# Mutating a minibinder against an Amycolatopsis polyketide cyclase

The target was a polyketide cyclase from Amycolatopsis.

Target sequence: MRHETIVDIQAGTDAVWPVLRDVADWPDWCETVERVSLLGDGPFGVGARARVKQPKMAELTWEVTELAPDSSFTWRTKGPGYVIEGGHFLTPLADGGTRARLTLDVTGPLAPLLWLLTGSRTRRYVDREGACLKRRCERTP

Starting binder sequence: PVEELRELFERLAAKDPEIAMAVALAALRIFDAFFGPDGEPIPFDGEEDEEEKKEEEEEEKEEEEIRELLERELRELLQ

Structure prediction before any mutation:
């Protein structure tokens, strides 16, 4: 089960990446994120974990599984019979802007059931994440 | 999604009530693991989108209906 949103941001990737990577600050600009707490004191990279609370959702623990500096990161959370993966990919545009692609992937034996029960909210949250990221980055001096 | 769940349980119960029971229990476990209470209000400087508010209200109503359906199906299957 897969959903994605694409936004074109009028800011360079070097301005967008720090906003995206600094996940503890997401509640300051993303209306669909109430709280993010990094677990541990290490750098944000593969194996880093965070507790993320979103409206109407349980506080879920996400673990970074892939990270390419200045380019992308992916993290995942697990539940009963499913894995949810959130991908965040930046591509420079010829005009000096950035294309951000945010993905939601659900796998596992109960993924179809999760998708049926919860998919409307989670797809909307991913769409809003993209819109909020664009707005935040285009307001940055 | 409420109607899709209702149709799913009708098909499962007709085929094998034990499978229907297992799916109902799995769905409730997923529901309880995924959904939680609201936290602190999110401080925004921007205006809240009226369309966003309507989508939230529809989703909340739908989610309540889903829980009620799952609990009813489980009770019926336990008889």
């Amino acid at each position: 089960m897969r959903h994605e949103t694409i936004v074109d941001i009028q800011a360079g990737t070097d301005a967008v990446w720090p906003v995206l990577r600094d996940v503890a600050d997401w509640p300051d600009w993303c209306e669909t994120v109430e709280r993010v707490s990094l677990l541990g004191d290490g750098p944000f990279g593969v194996g880093a974990r965070a507790r993320v609370k979103q409206p109407k959702m349980a506080e879920l623990t996400w673990e970074v599984t892939e990270l390419a500096p200045d380019s992308s990161f992916t993290w995942r959370t697990k539940g009963p019979g499913y894995v949810i993966e959130g991908g965040h990919f930046l591509t420079p545009l010829a005009d000096g802007g950035t294309r951000a692609r945010l993905t939601l992937d659900v796998t596992g034996p109960l993924a179809p059931l999760l998708w049926l029960l919860t998919g409307s909210r989670t797809r909307r949250y991913v769409d809003r994440e993209g819109a909020c990221l664009k707005r935040r980055c285009e307001r940055t001096p | 999604p409420v109607e899709e769940l209702r149709e799913l349980f009708e098909r499962l119960a007709a085929k094998d009530p034990e499978i229907a029971m297992a799916v109902a229990l799995a769905a409730l476990r997923i529901f309880d693991a995924f959904f939680g209470p609201d936290g602190e209000p999110i401080p925004f400087d921007g205006e809240e989108d009226e369309e966003e508010k309507k989508e939230e209200e529809e989703e909340e109503k739908e989610e309540e209906e889903i829980r009620e359906l799952l609990e009813r199906e489980l009770r019926e299957l336990l008889q």

All structures and binding effects described here were computed rather than measured, and may be mistaken.

## Phe44Arg/Glu52Leu

In the starting binder, loop residue Phe44 lay against target Glu31. Glu52, in helix 3, sat near the same acid, touched target Arg128 and formed a salt bridge with Arg124. Predicted binding was essentially unchanged, and the starting design remained the running best. Arg44 only grazed target Glu31, while Leu52 rested on Arg128. Relief of charge repulsion may have offset the lost salt bridge.

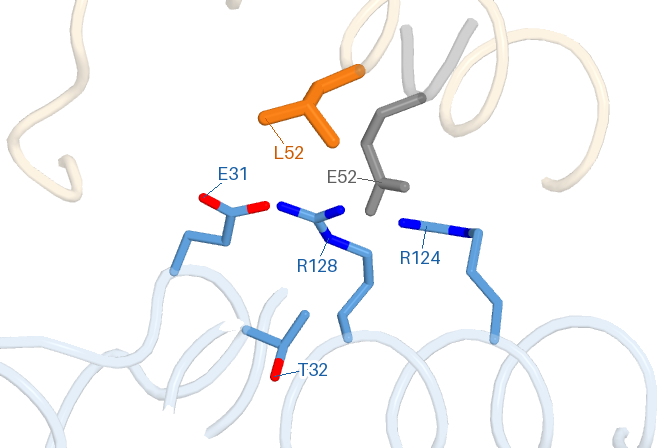
Glu52Leu, with the old side chain in gray, the new one in orange, and target Glu31, Arg124 and Arg128 in blue. The close-ups each come from a single predicted structure, whose polar contacts are dashed; the description keeps to bonds found in a majority of the models.

## Pro37Arg/Glu60Trp

The backbone of binder Pro37, in the loop, hydrogen-bonded to target Lys53, and Glu60 in helix 3 paired with target Lys56. The predicted effect was negative. Arg37 found no stable partner, Trp60 touched the lysine without a salt bridge, and binder Asp38 lost contacts with it too. Poorer engagement of this basic patch was a plausible cause.

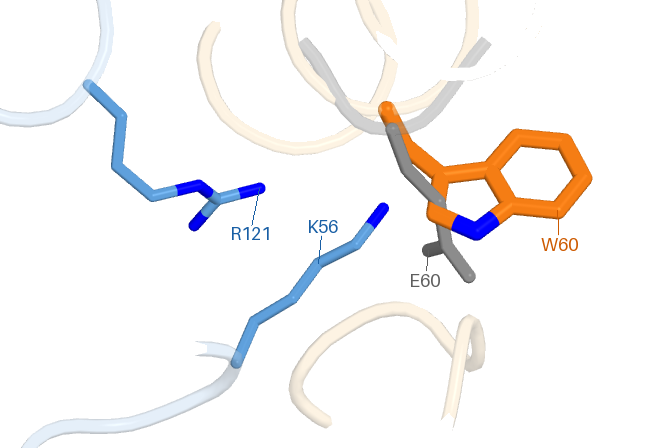
Glu60Trp beside target Lys56 and Arg121.

## Phe44Asn/Glu63Trp

This variant replaced Phe44, which touched target Glu31, and helix 3 residue Glu63, which paired with target Arg121. Predicted binding was far weaker. The binder could not be placed reliably on the target, so there were no contacts to explain the result or single out either mutation.

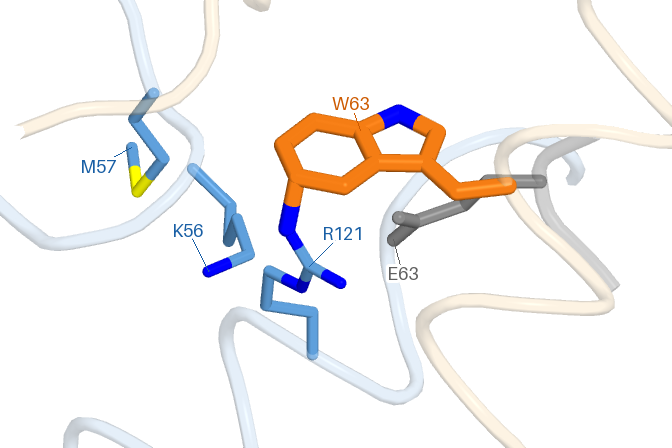
Glu63Trp with target Lys56, Met57 and Arg121.

## Gly36Asp/Ile42Pro/Pro43Lys

All three mutations fell in the binder's loop. Gly36 made a backbone hydrogen bond with target Lys56, Ile42 touched target Glu31 and Glu34, and Pro43 had no consistent partner. Predicted binding was improved, and this variant became the running best.

Asp36 kept the backbone bond, added a salt bridge to target Lys53 and lay against Lys56 and Met57. Pro42 settled on target Pro55 and Tyr125, while Lys43 only brushed Glu31. The new charge pair and nonpolar packing probably seated the loop better, though no mutation was tested alone.

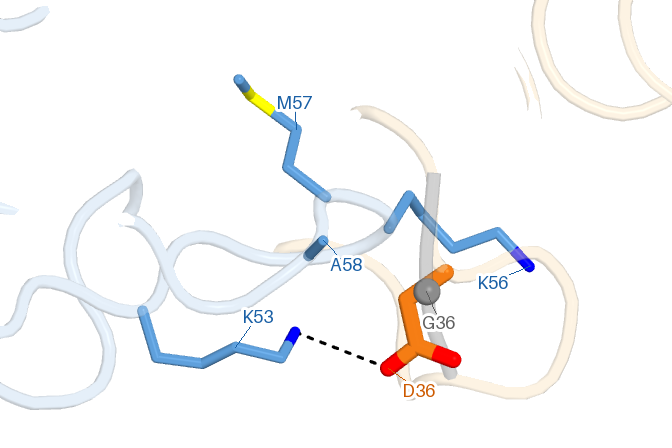
Gly36Asp among target Lys53, Lys56, Met57 and Ala58.

## Phe34Gln/Glu59Leu

Phe34, at the end of binder helix 2, nestled among target Met57, Leu60, Ile84, Leu114, Thr118 and Thr122. Glu59, in helix 3, hydrogen-bonded to target Ser120, touched Arg121 and paired with Arg124. The combination was predicted to be beneficial and was carried into the running best.

Gln34 retained a backbone bond with target Ala58 and contact with Leu114 and Thr118, and gained a hydrogen bond to Tyr82. Leu59 lay along target Ser120, Arg121 and Arg124. An amide can partner a tyrosine hydroxyl, and leucine can cover the aliphatic stems of arginines; either or both may have outweighed the lost contacts.

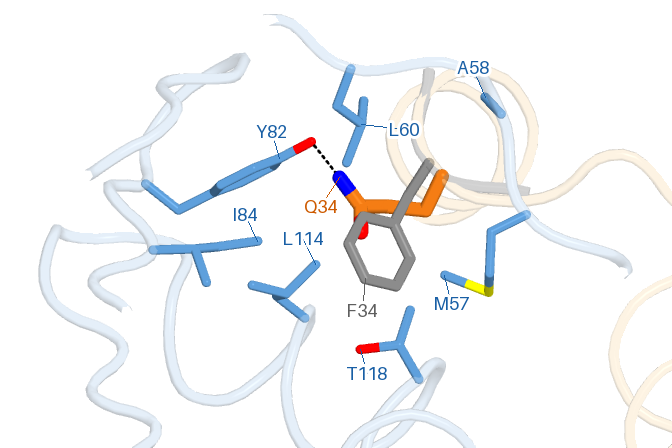
Phe34Gln with target Met57, Ala58, Tyr82, Leu114 and Thr118.

## Ile30Glu/Leu70Phe

Binder Ile30, in helix 2, sat against a hydrophobic patch of target Tyr82, Leu110, Leu113, Leu114 and Leu117. Leu70, in helix 3, scarcely reached the last of these. The predicted effect was strongly negative. Glu30 hydrogen-bonded to target Tyr82 but kept only Leu114 among the leucines. Putting a carboxylate on this greasy surface probably cost more than Phe70 recovered by touching target Leu113 and Leu117.

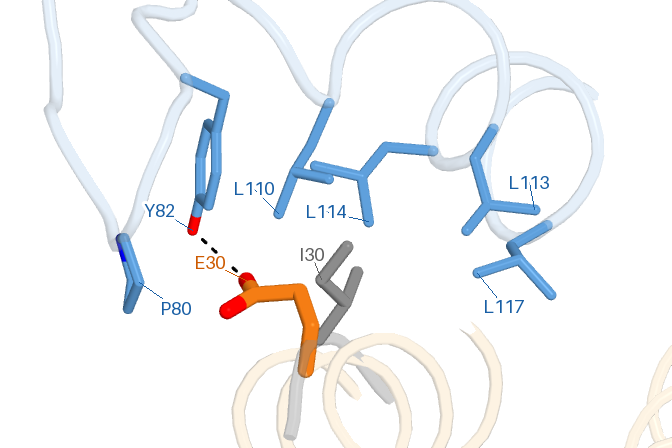
Ile30Glu with target Tyr82, Leu110, Leu113, Leu114 and Leu117.

## Glu56Asp/Leu78Gln

In binder helix 3, Glu56 bridged target Arg121 and Arg124, whereas Leu78 made no lasting contact. These mutations were predicted to be neutral and were not kept. Asp56 paired only with target Arg121, and Gln78 stayed unengaged. Binder Asp49 gained a salt bridge to target Arg128, suggesting that the charge network could rearrange around a shorter acid.

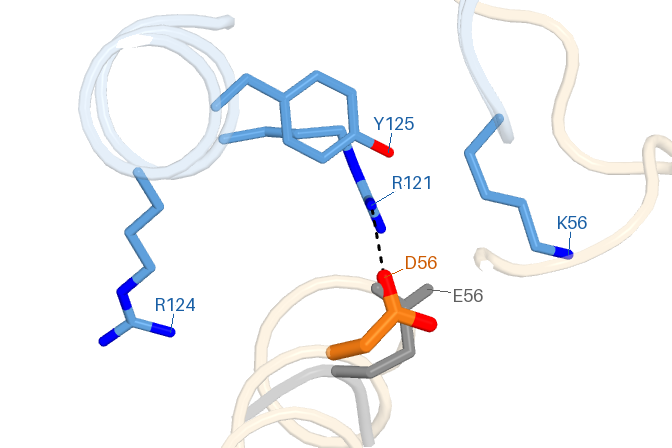
Glu56Asp near target Arg121 and Arg124.

## Ala33Val/Glu60Asp/Leu70Ser

Ala33, in binder helix 2, skimmed target Ala58, Leu60 and Tyr82; Glu60 leaned on target Lys56, and Leu70 grazed Leu117. Predicted binding was reduced. Val33 reached target Pro80 and Asp60 paired with Lys56 and Arg121, but Ser70 lost touch with the target. Binder residues 30, 34 and 35 also shed some packing, which may have mattered more than the added salt bridges.

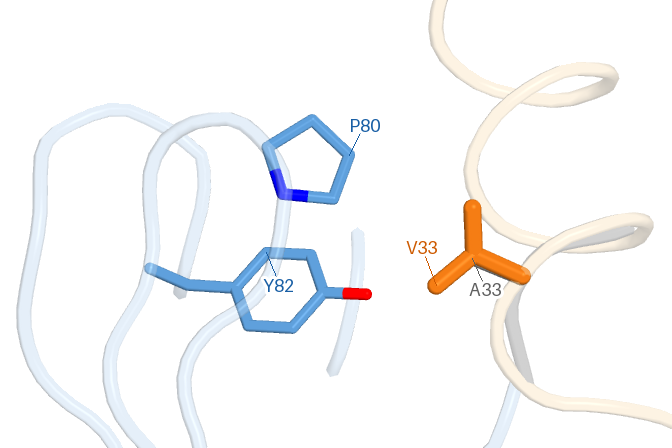
Ala33Val beside target Pro80 and Tyr82.

## Pro37Leu/Glu60Thr

In the running best, both binder residues met target Lys56, Pro37 through a backbone hydrogen bond and Glu60 through packing. Replacing them left predicted binding about unchanged, and the running best stood. Leu37 preserved the backbone bond, and Thr60 hydrogen-bonded to target Arg121. Neither the proline ring nor the charge at position 60 appeared essential here.

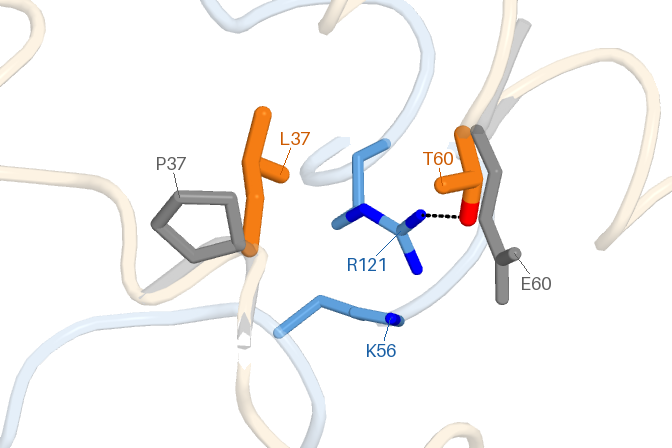
Pro37Leu and Glu60Thr with target Lys56 and Arg121.

## Glu56Lys/Leu70Met

This variant reversed the charge of binder Glu56, the partner of target Arg121 and Arg124, and replaced Leu70 at the edge of target Leu117. The pair was predicted to be deleterious. Lys56 had no stable contact, binder Glu52 lost its bonds to target Arg124, and Met70 remained as peripheral as the leucine. Since aspartate had been tolerated at position 56, a positive charge facing the arginines was the likelier cause.

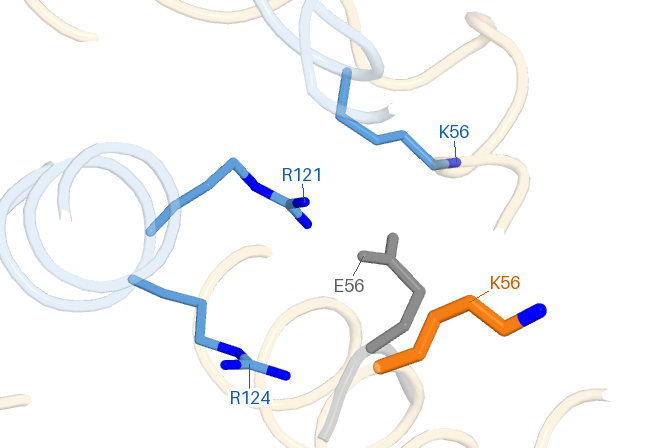
Glu56Lys with target Lys56, Arg121 and Arg124.

## Ala27Met/Asp36Ala

Ala27, in binder helix 2, touched target Leu113, and Asp36 held the loop's salt bridge to target Lys53. Predicted binding was greatly reduced. Met27 extended to target Leu117, while Ala36 kept the backbone bond to Lys56 and contact with Met57 but let go of Lys53. The missing charge pair offered one explanation, although extra bulk at position 27 could also have contributed.

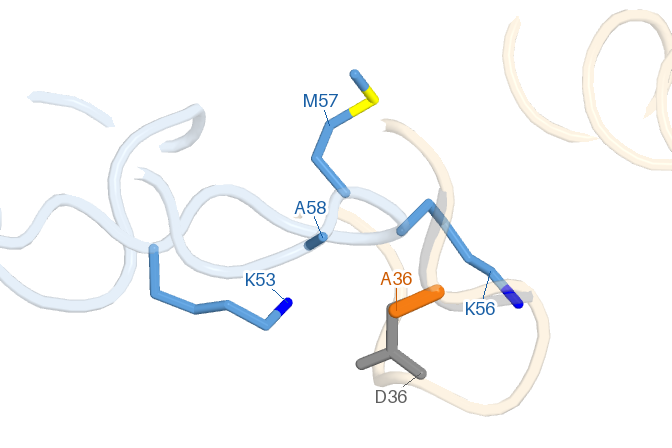
Asp36Ala among target Lys53, Lys56, Met57 and Ala58.

## Ile30Asp/Glu55Arg

Binder Ile30 covered the target's leucine patch, and Glu55 in helix 3 paired with target Arg124. With both replaced, predicted binding was much weaker. Asp30 touched only target Tyr82, and Arg55 hardly met Arg124. As with glutamate at position 30, loss of hydrophobic packing was the probable problem, perhaps compounded by the charge reversal at 55.

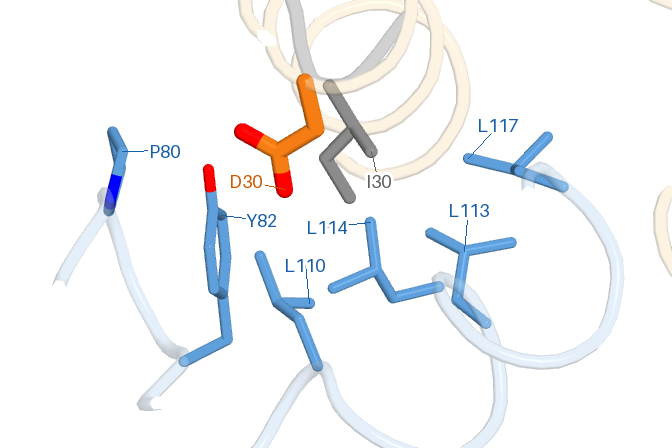
Ile30Asp with target Tyr82 and leucines 110, 113, 114 and 117.

## Ala27Glu/Ile30Thr

These neighbors on binder helix 2 shared target Leu113, with Ile30 also spanning the surrounding hydrophobic patch. The mutations were predicted to be strongly deleterious. Glu27 still touched that leucine, while Thr30 kept only target Leu114 and Leu117. Both made a nonpolar face more polar, so both probably paid for shedding water and gained little in return.

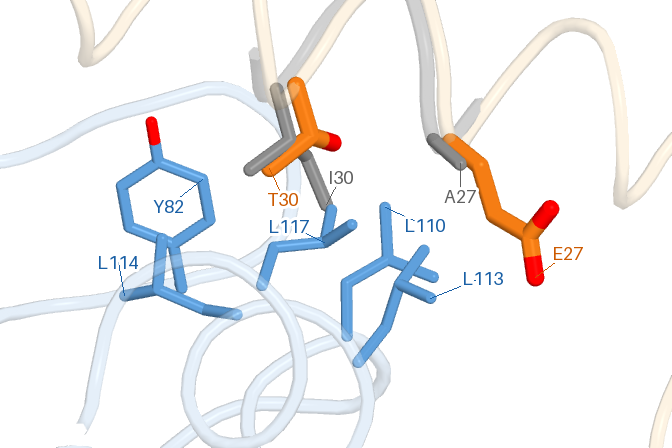
Ala27Glu and Ile30Thr with target Tyr82, Leu110, Leu113, Leu114 and Leu117.

## Phe35Tyr/Leu59Arg

Binder Phe35, in the loop, rested on target Met57, Leu117 and Thr118, and Leu59 lay across target Ser120, Arg121 and Arg124. Predicted binding was weaker. Tyr35 traded packing against target Leu117 for a hydrogen bond to its backbone. Arg59 brought a positive charge close to both target arginines, and neighboring binder acids lost bonds. Repulsion seemed the likelier cause, though the tyrosine could not be excluded.

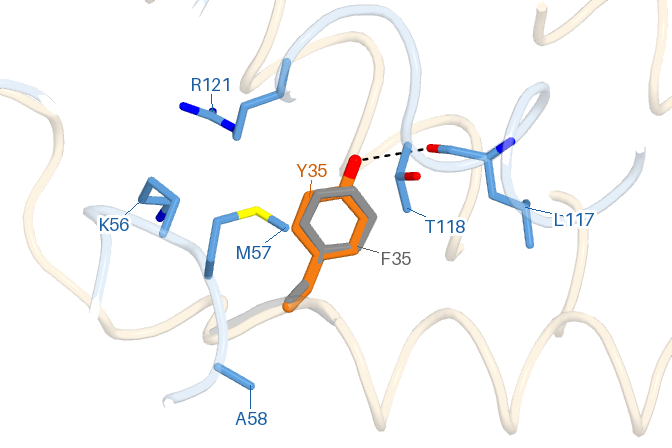
Phe35Tyr beside target Met57, Leu117 and Thr118.

## Ala27Lys/Pro42Arg/Leu59Val

These mutations were spread across the binder: Ala27 touched target Leu113, Pro42 sat on target Pro55 and Tyr125, and Leu59 covered target Ser120, Arg121 and Arg124. The predicted effect was sharply negative. No dependable complex emerged, leaving the cause unresolved, although adding positive charge against an already basic site may have played a part.

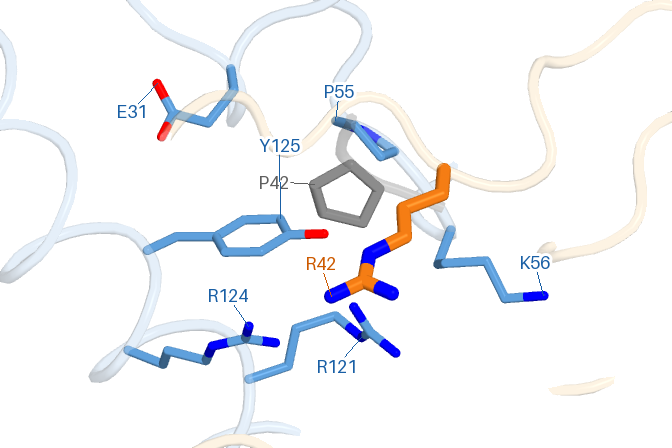
Pro42Arg, with the variant overlaid on the earlier design's pose, near target Pro55, Lys56 and Tyr125.

## Arg29Ile/Glu55Asp

Arg29, in binder helix 2, leaned on target Pro80, and Glu55 paired with target Arg124. Predicted binding showed no clear change, so neither mutation was retained. Ile29 still touched the proline, and Asp55 kept the salt bridge while adding a backbone hydrogen bond to the same arginine. Each apparently did much the same job as its predecessor.

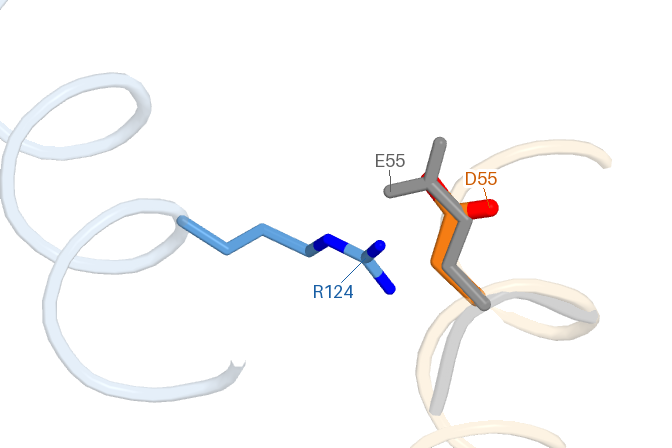
Glu55Asp beside target Arg124.

## The final design: Phe34Gln/Gly36Asp/Ile42Pro/Pro43Lys/Glu59Leu

The overall best combined Gly36Asp/Ile42Pro/Pro43Lys with Phe34Gln/Glu59Leu. Its predicted binding was far stronger than that of the starting design, and its interface was modelled with confidence.

Final binder sequence: PVEELRELFERLAAKDPEIAMAVALAALRIFDAQFDPDGEPPKFDGEEDEEEKKEEEELEKEEEEIRELLERELRELLQ

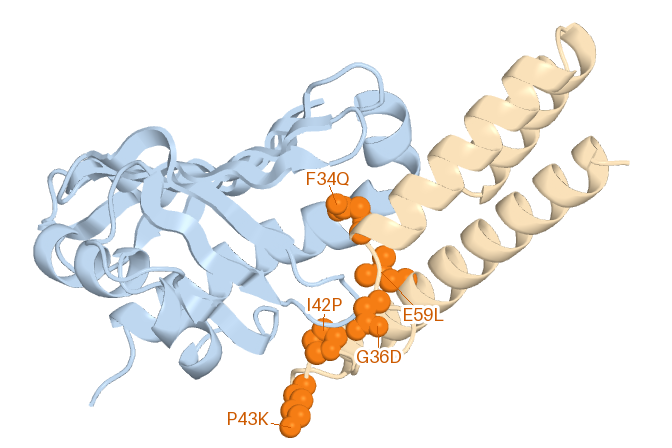
The final complex, with the target in pale blue, the binder in pale orange and the mutated side chains as orange spheres.

## What the predictions favored

On binder helix 2, the predictions favored a small Ala27 and a hydrophobic Ile30 against the target's leucine patch, with Gln34 hydrogen-bonding to target Tyr82. In the loop, they favored Phe35 on target Met57, Leu117 and Thr118, an acid at 36 facing target Lys53, backbone bonds to target Lys56, and Pro42 on target Pro55 and Tyr125. Along helix 3, the preferred arrangement was a nonpolar Leu59 flanked by acids at 52, 55, 56 and 63, facing target Arg121, Arg124 and Arg128. Aspartate was tolerated at 55 or 56, as were Ile29, Leu37 and Thr60.

Because mutations always came in groups, these individual preferences remained inferences. The predictions argued most consistently against polar or charged residues at binder position 30 and larger ones at 27. They also disfavored variants that removed the acid at 36 or placed positive charges at 55, 56 or 59, opposite the target's arginines.